Nanobody design against a NUDIX family hydrolase

The target is a NUDIX family hydrolase from Bacillota, possibly a single domain: MEEMDSKNFEEKTMKRNELFHGNIIDFVVDDVSLPNGKMATRELVFHHGAVAIMAVDDQERMVFVWQFRKPLEKMTLEIPAGKIDPGEEQTPERTAKRELEEETDFQADHWEEVVGMYSTPGFSNEFLTIYWAEQLHKAKHPLAADDDEFLSVVALTLAEAKNEIAKGTICDAKTIYAVTYWELRMLKGR

The starting nanobody, numbered sequentially along its chain, is: QVQLQESGGGLVQAGGSLRLSCAASERLGRRYKMGWFRQAPGREREFLAQIYWSTGDTYYAESVKDRTTISRDNAKNTVYLEMNNLNADDTGIYFCAAKRRGRSSDYGTLEYWGQGTQVTVSS

Predicted structure:
């Protein structure tokens, strides 16, 4: 890689206009100074991060969840995922273990970090850490779902998951990545 | 709607221990966490400890972690706070809170607070 001096590209925040402070995101519009001295605006979404889990059982099936995605106004099929609570940014694996159990009733005995990624860095700092989990088993004393929880868990083979991508049922970036990574992992292990 | 009832407050001698409980009016689901906060007169409410209802995973404020324990009894819908080596700075109103966390799609965060219980530490 060439060495880059980031100062030639930096945009300096001159004023931050805080438009919304929510439970999940902060939304701001920054007035910035560009490297050439001109002014511009940037619409920014700040997020505490998230985790997602590729959980594979002993029958070579990966666990997915059905959920309604309000911004898309439709149901999607996705790997289990959850937001990192404020103040827990330094312990994403703890969050991942908790979210897997809460969404699916599974625990796993083997965990690997696969990758970290920024989901949409053009306007958000959401950082997603994706884990691989295997040696699945049911939690011994699972709590019942809340009355207002909508849970629908399914385990799919790689072929079935690839078909769901082709149909557009799997359509989010992290889940498409997960299925592709899963296929690569199986090819390498052969 | 969840209602929270704290108990166990009152007058405590310096160097003594605080043992609080907070009962929820109904069964809490797996996406809840419960926690304890306190507020000294004229100060902002301060986080002390929380526990995740599903896994029992706990987090503590750094300032109190070495003398504080949070625990839960899912069957009784009750969370407990134990704090040792109390001093005058521990005087305040102690609040129980329950927060239902959304999934990645977020169903909205629901937050419930108890009325608070006064703890006064005397020398």
């Amino acid at each position: 890689m060439e060495e880059m001096d980031s100062k030639n590209f930096e945009e300096k925040t001159m004023k931050r206009n805080e438009l919304f402070h929510g439970n999940i995101i902060d939304f701001v519009v920054d007035d910035v100074s560009l490297p050439n001295g001109k002014m511009a605006t940037r619409e920014l979404v700040f997020h505490h991060g998230a985790v997602a889990i590729m959980a594979v059982d002993d029958q070579e099936r990966m666990v997915f969840v059905w959920q309604f995605r309000k911004p898309l106004e439709k149901m999607t099929l996705e790997i289990p995922a959850g937001k990192i609570d404020p103040g827990e940014e330094q312990t994403p694996e703890r969050t991942a273990k908790r979210e897997l159990e809460e969404e699916t009733d599974f625990q796993a005995d083997h965990w690997e970090e696969v990758v970290g990624m920024y989901s949409t860095p053009g306007f958000s700092n959401e950082f997603l850490t994706i884990y691989w989990a295997e040696q699945l088993h049911k939690a011994k004393h699972p709590l019942a779902a809340d009355d207002d929880e909508f849970l629908s868990v399914v385990a799919l083979t790689l072929a079935e998951a690839k078909n769901e991508i082709a149909k557009g049922t799997i359509c989010d970036a992290k889940t498409i990545y997960a299925v592709t990574y899963w296929e690569l992992r199986m090819l390498k292990g052969r | 709607q969840v209602q929270l009832q704290e108990s166990g407050g009152g007058l405590v001698q310096a160097g003594g221990s605080l043992r609080l409980s907070c009962a929820a009016s109904e069964r809490l689901g797996r996406r809840y966490k419960m926690g304890w906060f306190r507020q000294a007169p004229g100060r902002e409410r301060e986080f002390l400890a929380q526990i995740y209802w599903s896994t029992g995973d706990t987090y503590y404020a750094e300032s109190v972690k070495d003398r504080t324990t949070i625990s839960r009894d899912n069957a009784k819908n009750t969370v407990y706070l134990e704090m040792n080596n109390l001093n005058a700075d521990d005087t305040g109103i102690y609040f129980c809170a329950a927060k239902r966390r959304g999934r990645s799609s977020d169903y909205g965060t629901l937050e419930y607070w108890g009325q608070g219980t006064q703890v006064t530490v005397s020398s």

All structures here are computer models, and the binding effects are predicted from them rather than measured.

When L28F+R30L+Y52R is applied to the nanobody, binding is predicted to weaken. No reliable pose emerges, so only the old contacts can guide us. In CDR1, L28 has no steady partner, but R30 forms salt bridges with the target's D105 and E149, which leucine cannot. In CDR2, Y52 hydrogen-bonds to the target's D85, E88 and R98.

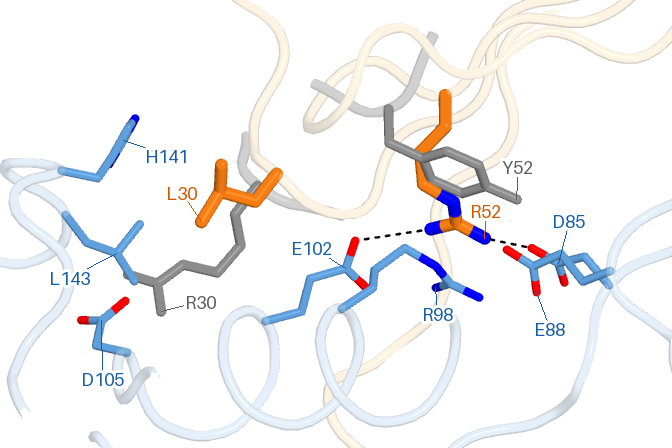
R30L and Y52R near the target's D85, E88, R98 and D105, with old side chains gray, new ones orange and target residues blue. The close-ups each come from a single predicted structure, whose polar contacts are dashed; some don't hold up in repeat predictions, and the text doesn't count them.

Here's the deal with Y52E+R101D: predicted binding is far worse, and the placement is uncertain. R101, in CDR3, pairs with the target's E99 and E102. Both swaps bring negative charge toward acidic residues, so repulsion is a plausible cause.

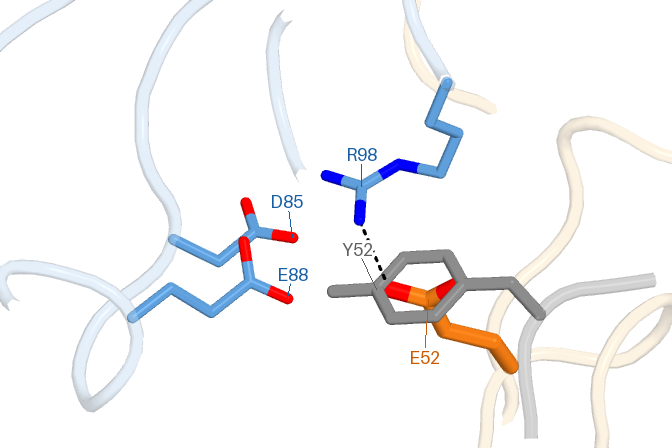
Y52E beside the target's D85, E88 and R98.

Variant L28R+K33R is predicted to lower affinity. K33, in CDR1, pairs with the target's D85, and arginine keeps that charge. Without a trustworthy pose, the decline goes unexplained.

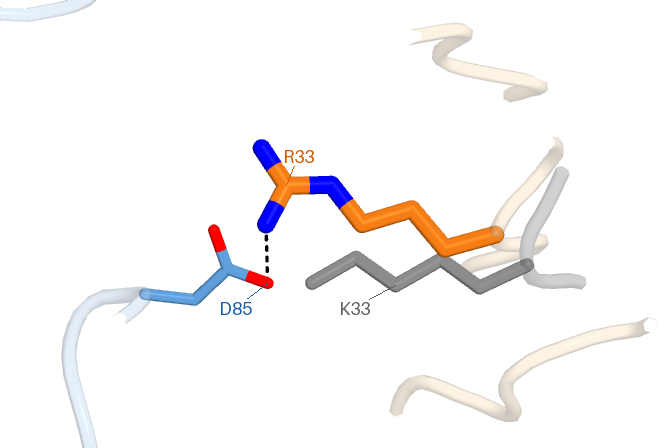
K33R beside the target's D85.

The Y52V+S54P+R103W variant's modelled engagement fades sharply, with no dependable pose. The new side chains cannot reproduce Y52's hydrogen bonds, S54's bond to the target's E102, or R103's salt bridge to the target's E103. Any of these losses could matter.

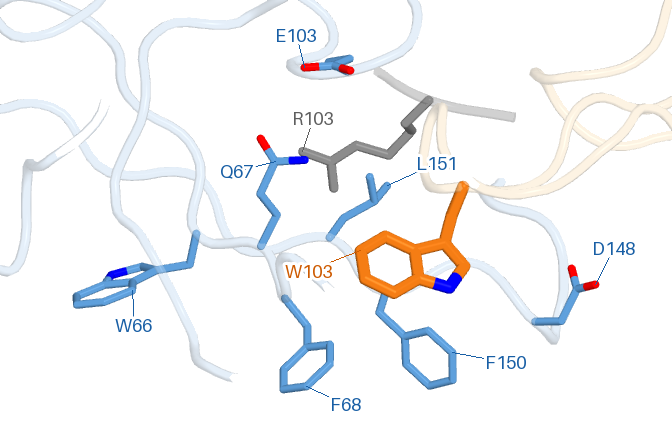
R103W near the target's W66, E103 and F150, with the variant laid onto the earlier pose.

Computed for R100Q+S105F, both in CDR3: weaker binding. Q100 trades a salt bridge to the target's D148 for hydrogen bonds to D146 and D148. F105 lies against the target's I24 and I25, whereas serine met R69. Elsewhere, the binder's R103 loses its backbone bond to the target's K83, so the bulky ring may disturb the loop.

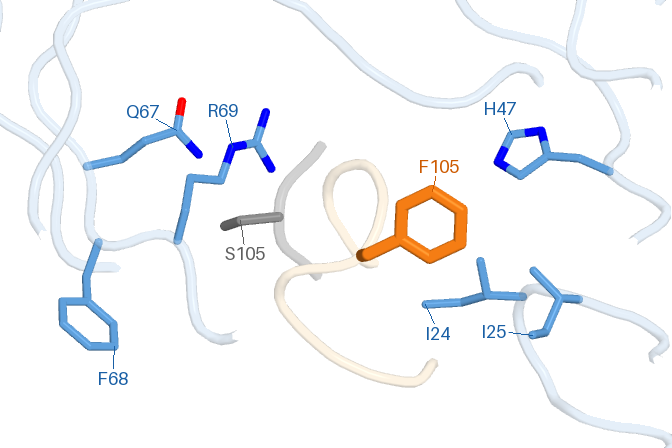
S105F near the target's I24, I25 and R69.

Should R101E+R103K+S104P be adopted, the target is expected to be held more weakly. The pose is unresolved, but E101 would put an acid near the target's E99 and E102, and proline would remove the hydroxyl that S104 offers the target's R69.

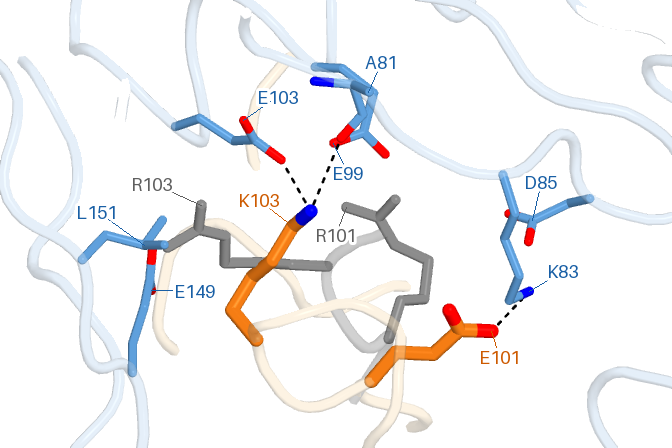
R103K and R101E near the target's K83, E99 and E103.

With L28S+Y32H+D106Y applied, binding is predicted to weaken, and the model cannot settle on a placement. The binder's Y32 only grazes the target's D146, and its D106 only brushes I24, so the old contacts explain little.

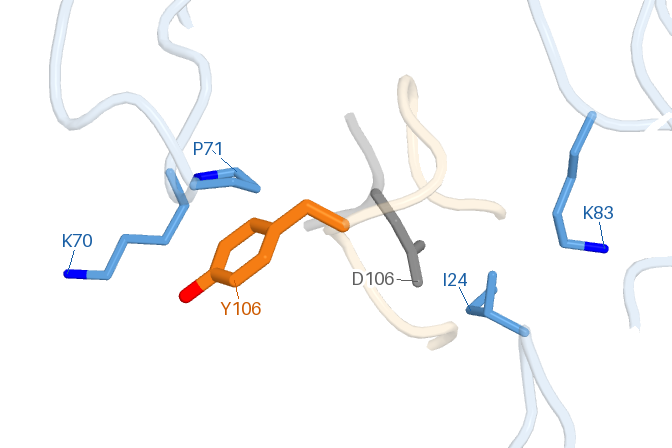
D106Y near the target's I24 and K83.

For Y52Q+S105G, the prediction is worse binding, again without a credible pose. Glutamine can hydrogen-bond but lacks the ring that Y52 lays against the target's E88 and R98. Glycine removes the side chain at 105, near the target's R69. The two effects cannot be separated here.

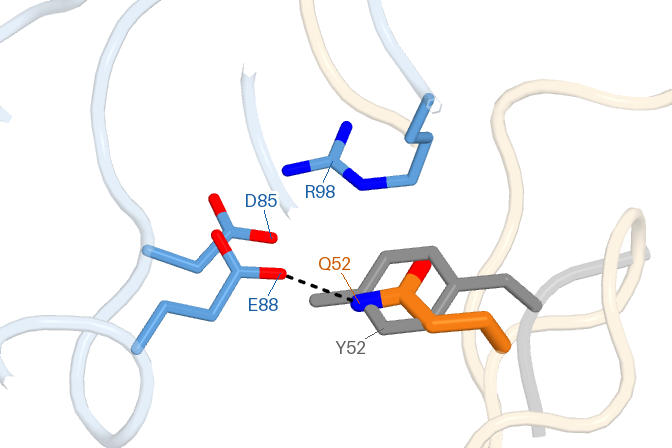
Y52Q beside the target's D85, E88 and R98.

Variant S54F+R100K+D106S is predicted to enhance affinity and becomes the parent sequence. F54 gives up serine's hydrogen bond to the target's E102 but rests against E101, E102, H141 and L143. Even glutamate has a nonpolar stem that a ring can cover. K100 keeps the salt bridge to the target's D148, and S106 still skims I24. The ring's broader footprint is a plausible source of the gain, though it is not tested alone and the binder's R30 loses contacts.

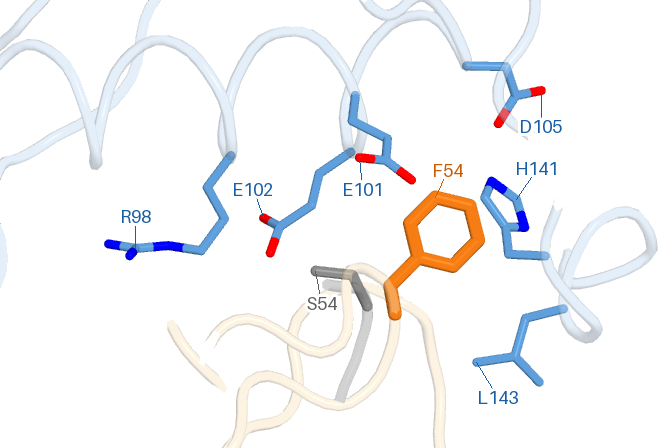
S54F among the target's E101, E102, H141 and L143.

The Q50R+S105G variant's modelled engagement intensifies, making it the new parent sequence. In CDR2, R50 replaces a hydrogen bond to the target's E88 with a salt bridge and also reaches the backbone of P86. S105 has no steady partner by this stage, whereas G105 bonds through its backbone to the target's A81 and K83, perhaps because glycine lets the loop approach closely. Its earlier poor showing came alongside the loss of Y52.

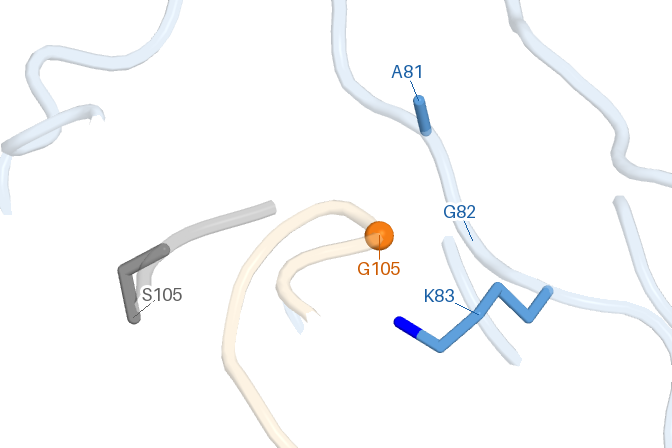
S105G beside the target's A81, G82 and K83, with the old binder laid onto the new pose.

Computed for R50T+S106D+G108S: weaker binding. The short threonine loses arginine's links to the target's P86 and E88, and the binder's Y59 lets go of the target's G87. Positions 106 and 108 make at most glancing contact before or after, which points toward position 50 without proving it.

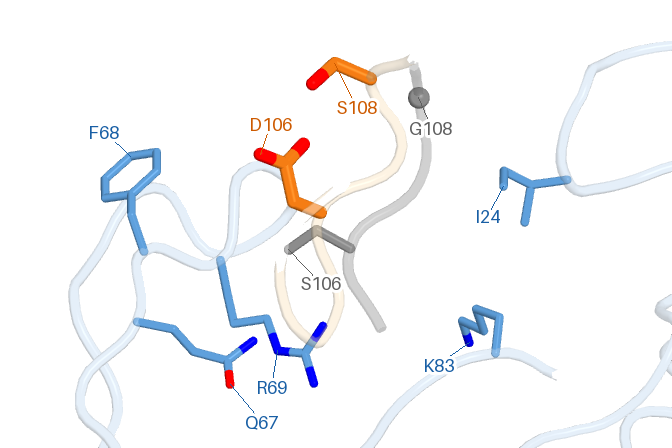
S106D and G108S near the target's I24, R69 and K83.

Should R101K+R103L+S104G be adopted, the predicted hold stays about the same, and the parent sequence stands. K101 keeps the salt bridges to the target's E99 and E102. L103 exchanges bonds to the target's E149 and F150 for packing against V65, Q67 and E103, a possible compensation. G104 loses serine's bond to the target's Q67 but retains backbone bonds to R69 and E103.

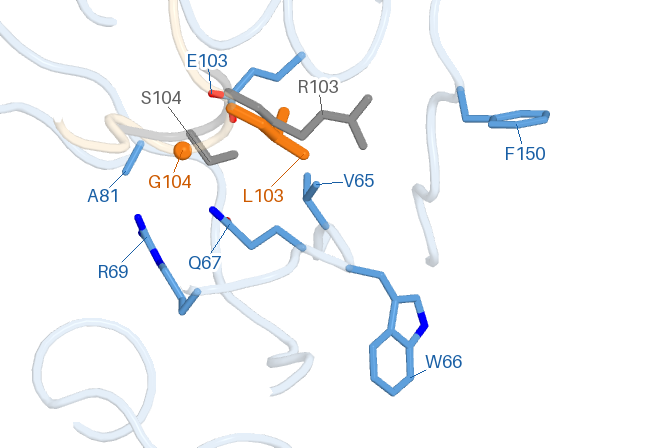
R103L and S104G near the target's V65, Q67, R69 and E103.

When R31Y+R50Y is applied, binding is expected to weaken. Y31, in CDR1, still touches the target's E103 and E149 but cannot form arginine's salt bridges with them. Y50 finds no steady partner in place of the target's E88. These acidic patches seem to prefer positive charge to aromatic bulk.

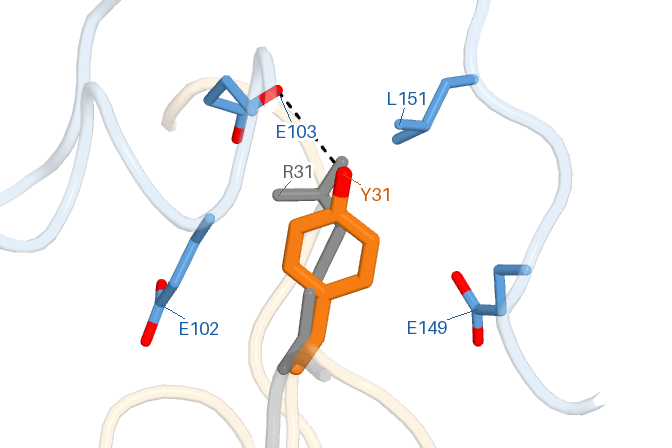
R31Y near the target's E103 and E149.

The story for G29W+Y52R+Y107R is far worse predicted binding, with no reliable pose. Tryptophan adds bulk where G29 skims the target's D147. R52 would put positive charge near the target's R98, and R107 replaces a ring lying against the target's I24, I25 and K83. The blame cannot be assigned to one swap.

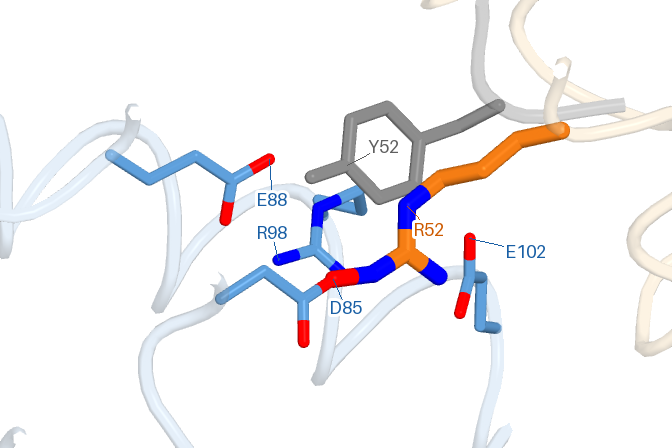
Y52R near the target's D85, E88 and R98.

Variant R31M+T58D+Y59R is predicted to lower affinity greatly. M31 touches the target's E149 but loses the salt bridges to it and E103. In CDR2, D58 keeps its backbone bond to the target's R94, while R59 gains a salt bridge to E88 but loses tyrosine's contact with G87. The binder's R50 also leaves the target's P86 and comes near the like-charged R98. A new salt bridge apparently cannot repay these disruptions.

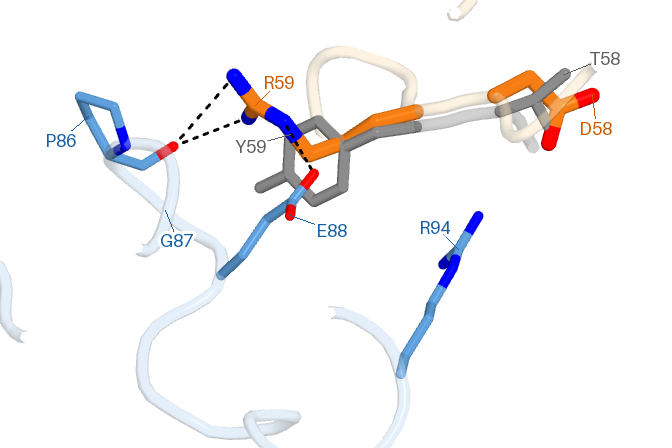
Y59R and T58D near the target's G87, E88 and R94.

The G108S+T109L variant's modelled engagement remains about steady, so neither swap is kept here. In CDR3, S108 grazes the target's I24 just as glycine does, and L109 replaces a hydrogen bond to the target's N23 with packing, seemingly an even trade.

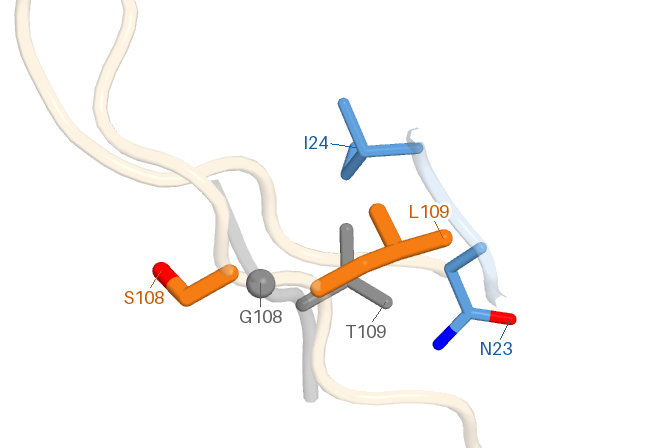
T109L and G108S beside the target's N23 and I24.

Computed for S104G+T109L: tighter binding, and this becomes the parent sequence. G104 keeps its backbone bonds to the target's R69 and E103, and L109 leans on N23. The binder's R103 gains a bond to the target's W66 backbone, and framework residue N74 meets the target's L143. Glycine may help the loop settle, but each swap has appeared in a neutral variant, so neither earns sole credit.

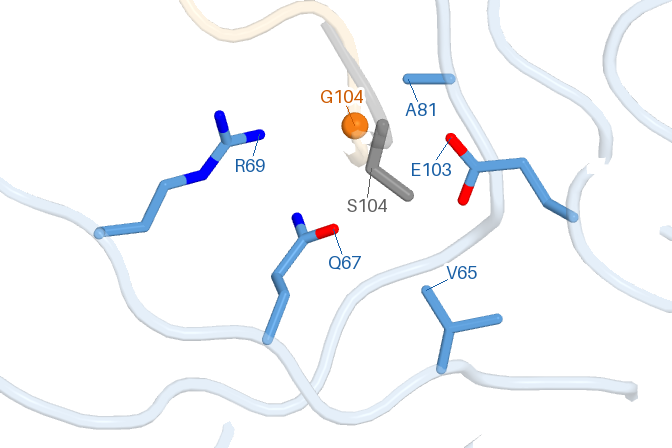
S104G near the target's Q67, R69 and E103.

Should Y107A+G108S be adopted, the target is expected to be held about equally tightly, and the parent sequence stays. A107 still touches the target's I24 but loses I25, K83 and a hydrogen bond to H47, while S108 remains marginal. The contacts do not explain why losing the ring costs so little.

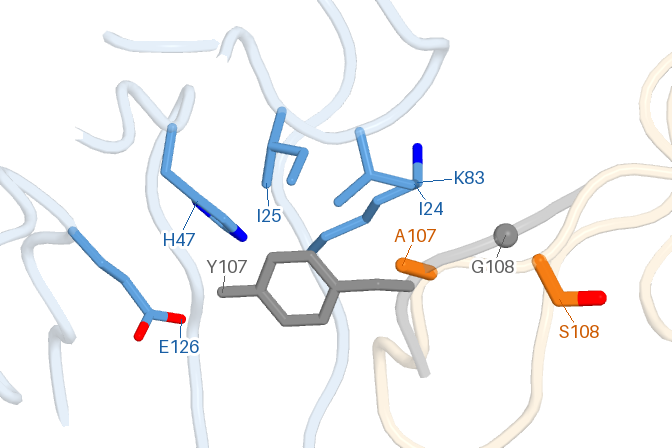
Y107A and G108S near the target's I24, I25, H47 and K83.

The best design overall carries Q50R+S54F+R100K+S104G+S105G+D106S+T109L. It is predicted to bind far better than the start, and its interface is modelled with confidence: QVQLQESGGGLVQAGGSLRLSCAASERLGRRYKMGWFRQAPGREREFLARIYWFTGDTYYAESVKDRTTISRDNAKNTVYLEMNNLNADDTGIYFCAAKKRGRGGSYGLLEYWGQGTQVTVSS

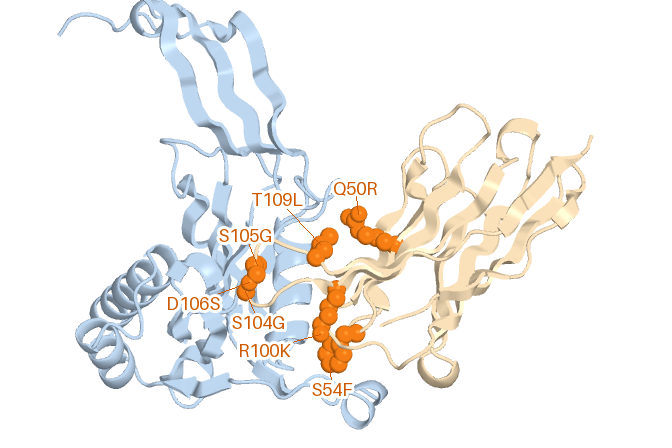
The final complex, target pale blue and binder pale orange, with side chains that differ from the start as orange spheres.

The predictions favor a binder that meets this target's acidic surface with positive charge. The binder's R30 pairs with the target's D105 and D147, R31 with E149, K33 with D85, and R50 with E88. Arginine or lysine at binder position 101 serves the target's E99 and E102. The binder's D57 supplies the opposite charge for the target's R94 and R98.

They also favor aromatic side chains in CDR2: Y52 against the target's D85 and R98, F54 over E101, E102 and L143, and Y59 along G87 and E88. In CDR3, glycines at 104 and 105 suit backbone bonding to the target's R69, E103 and K83. Position 103 can tolerate leucine, and 107 to 109 appear forgiving of the small or nonpolar replacements tried.

The changes to avoid are replacing Y52, putting an acid at 101, and removing positive charge at 31 or 50, since every variant containing one of these is predicted to bind worse. Because the swaps always come in groups, these preferences remain inferences.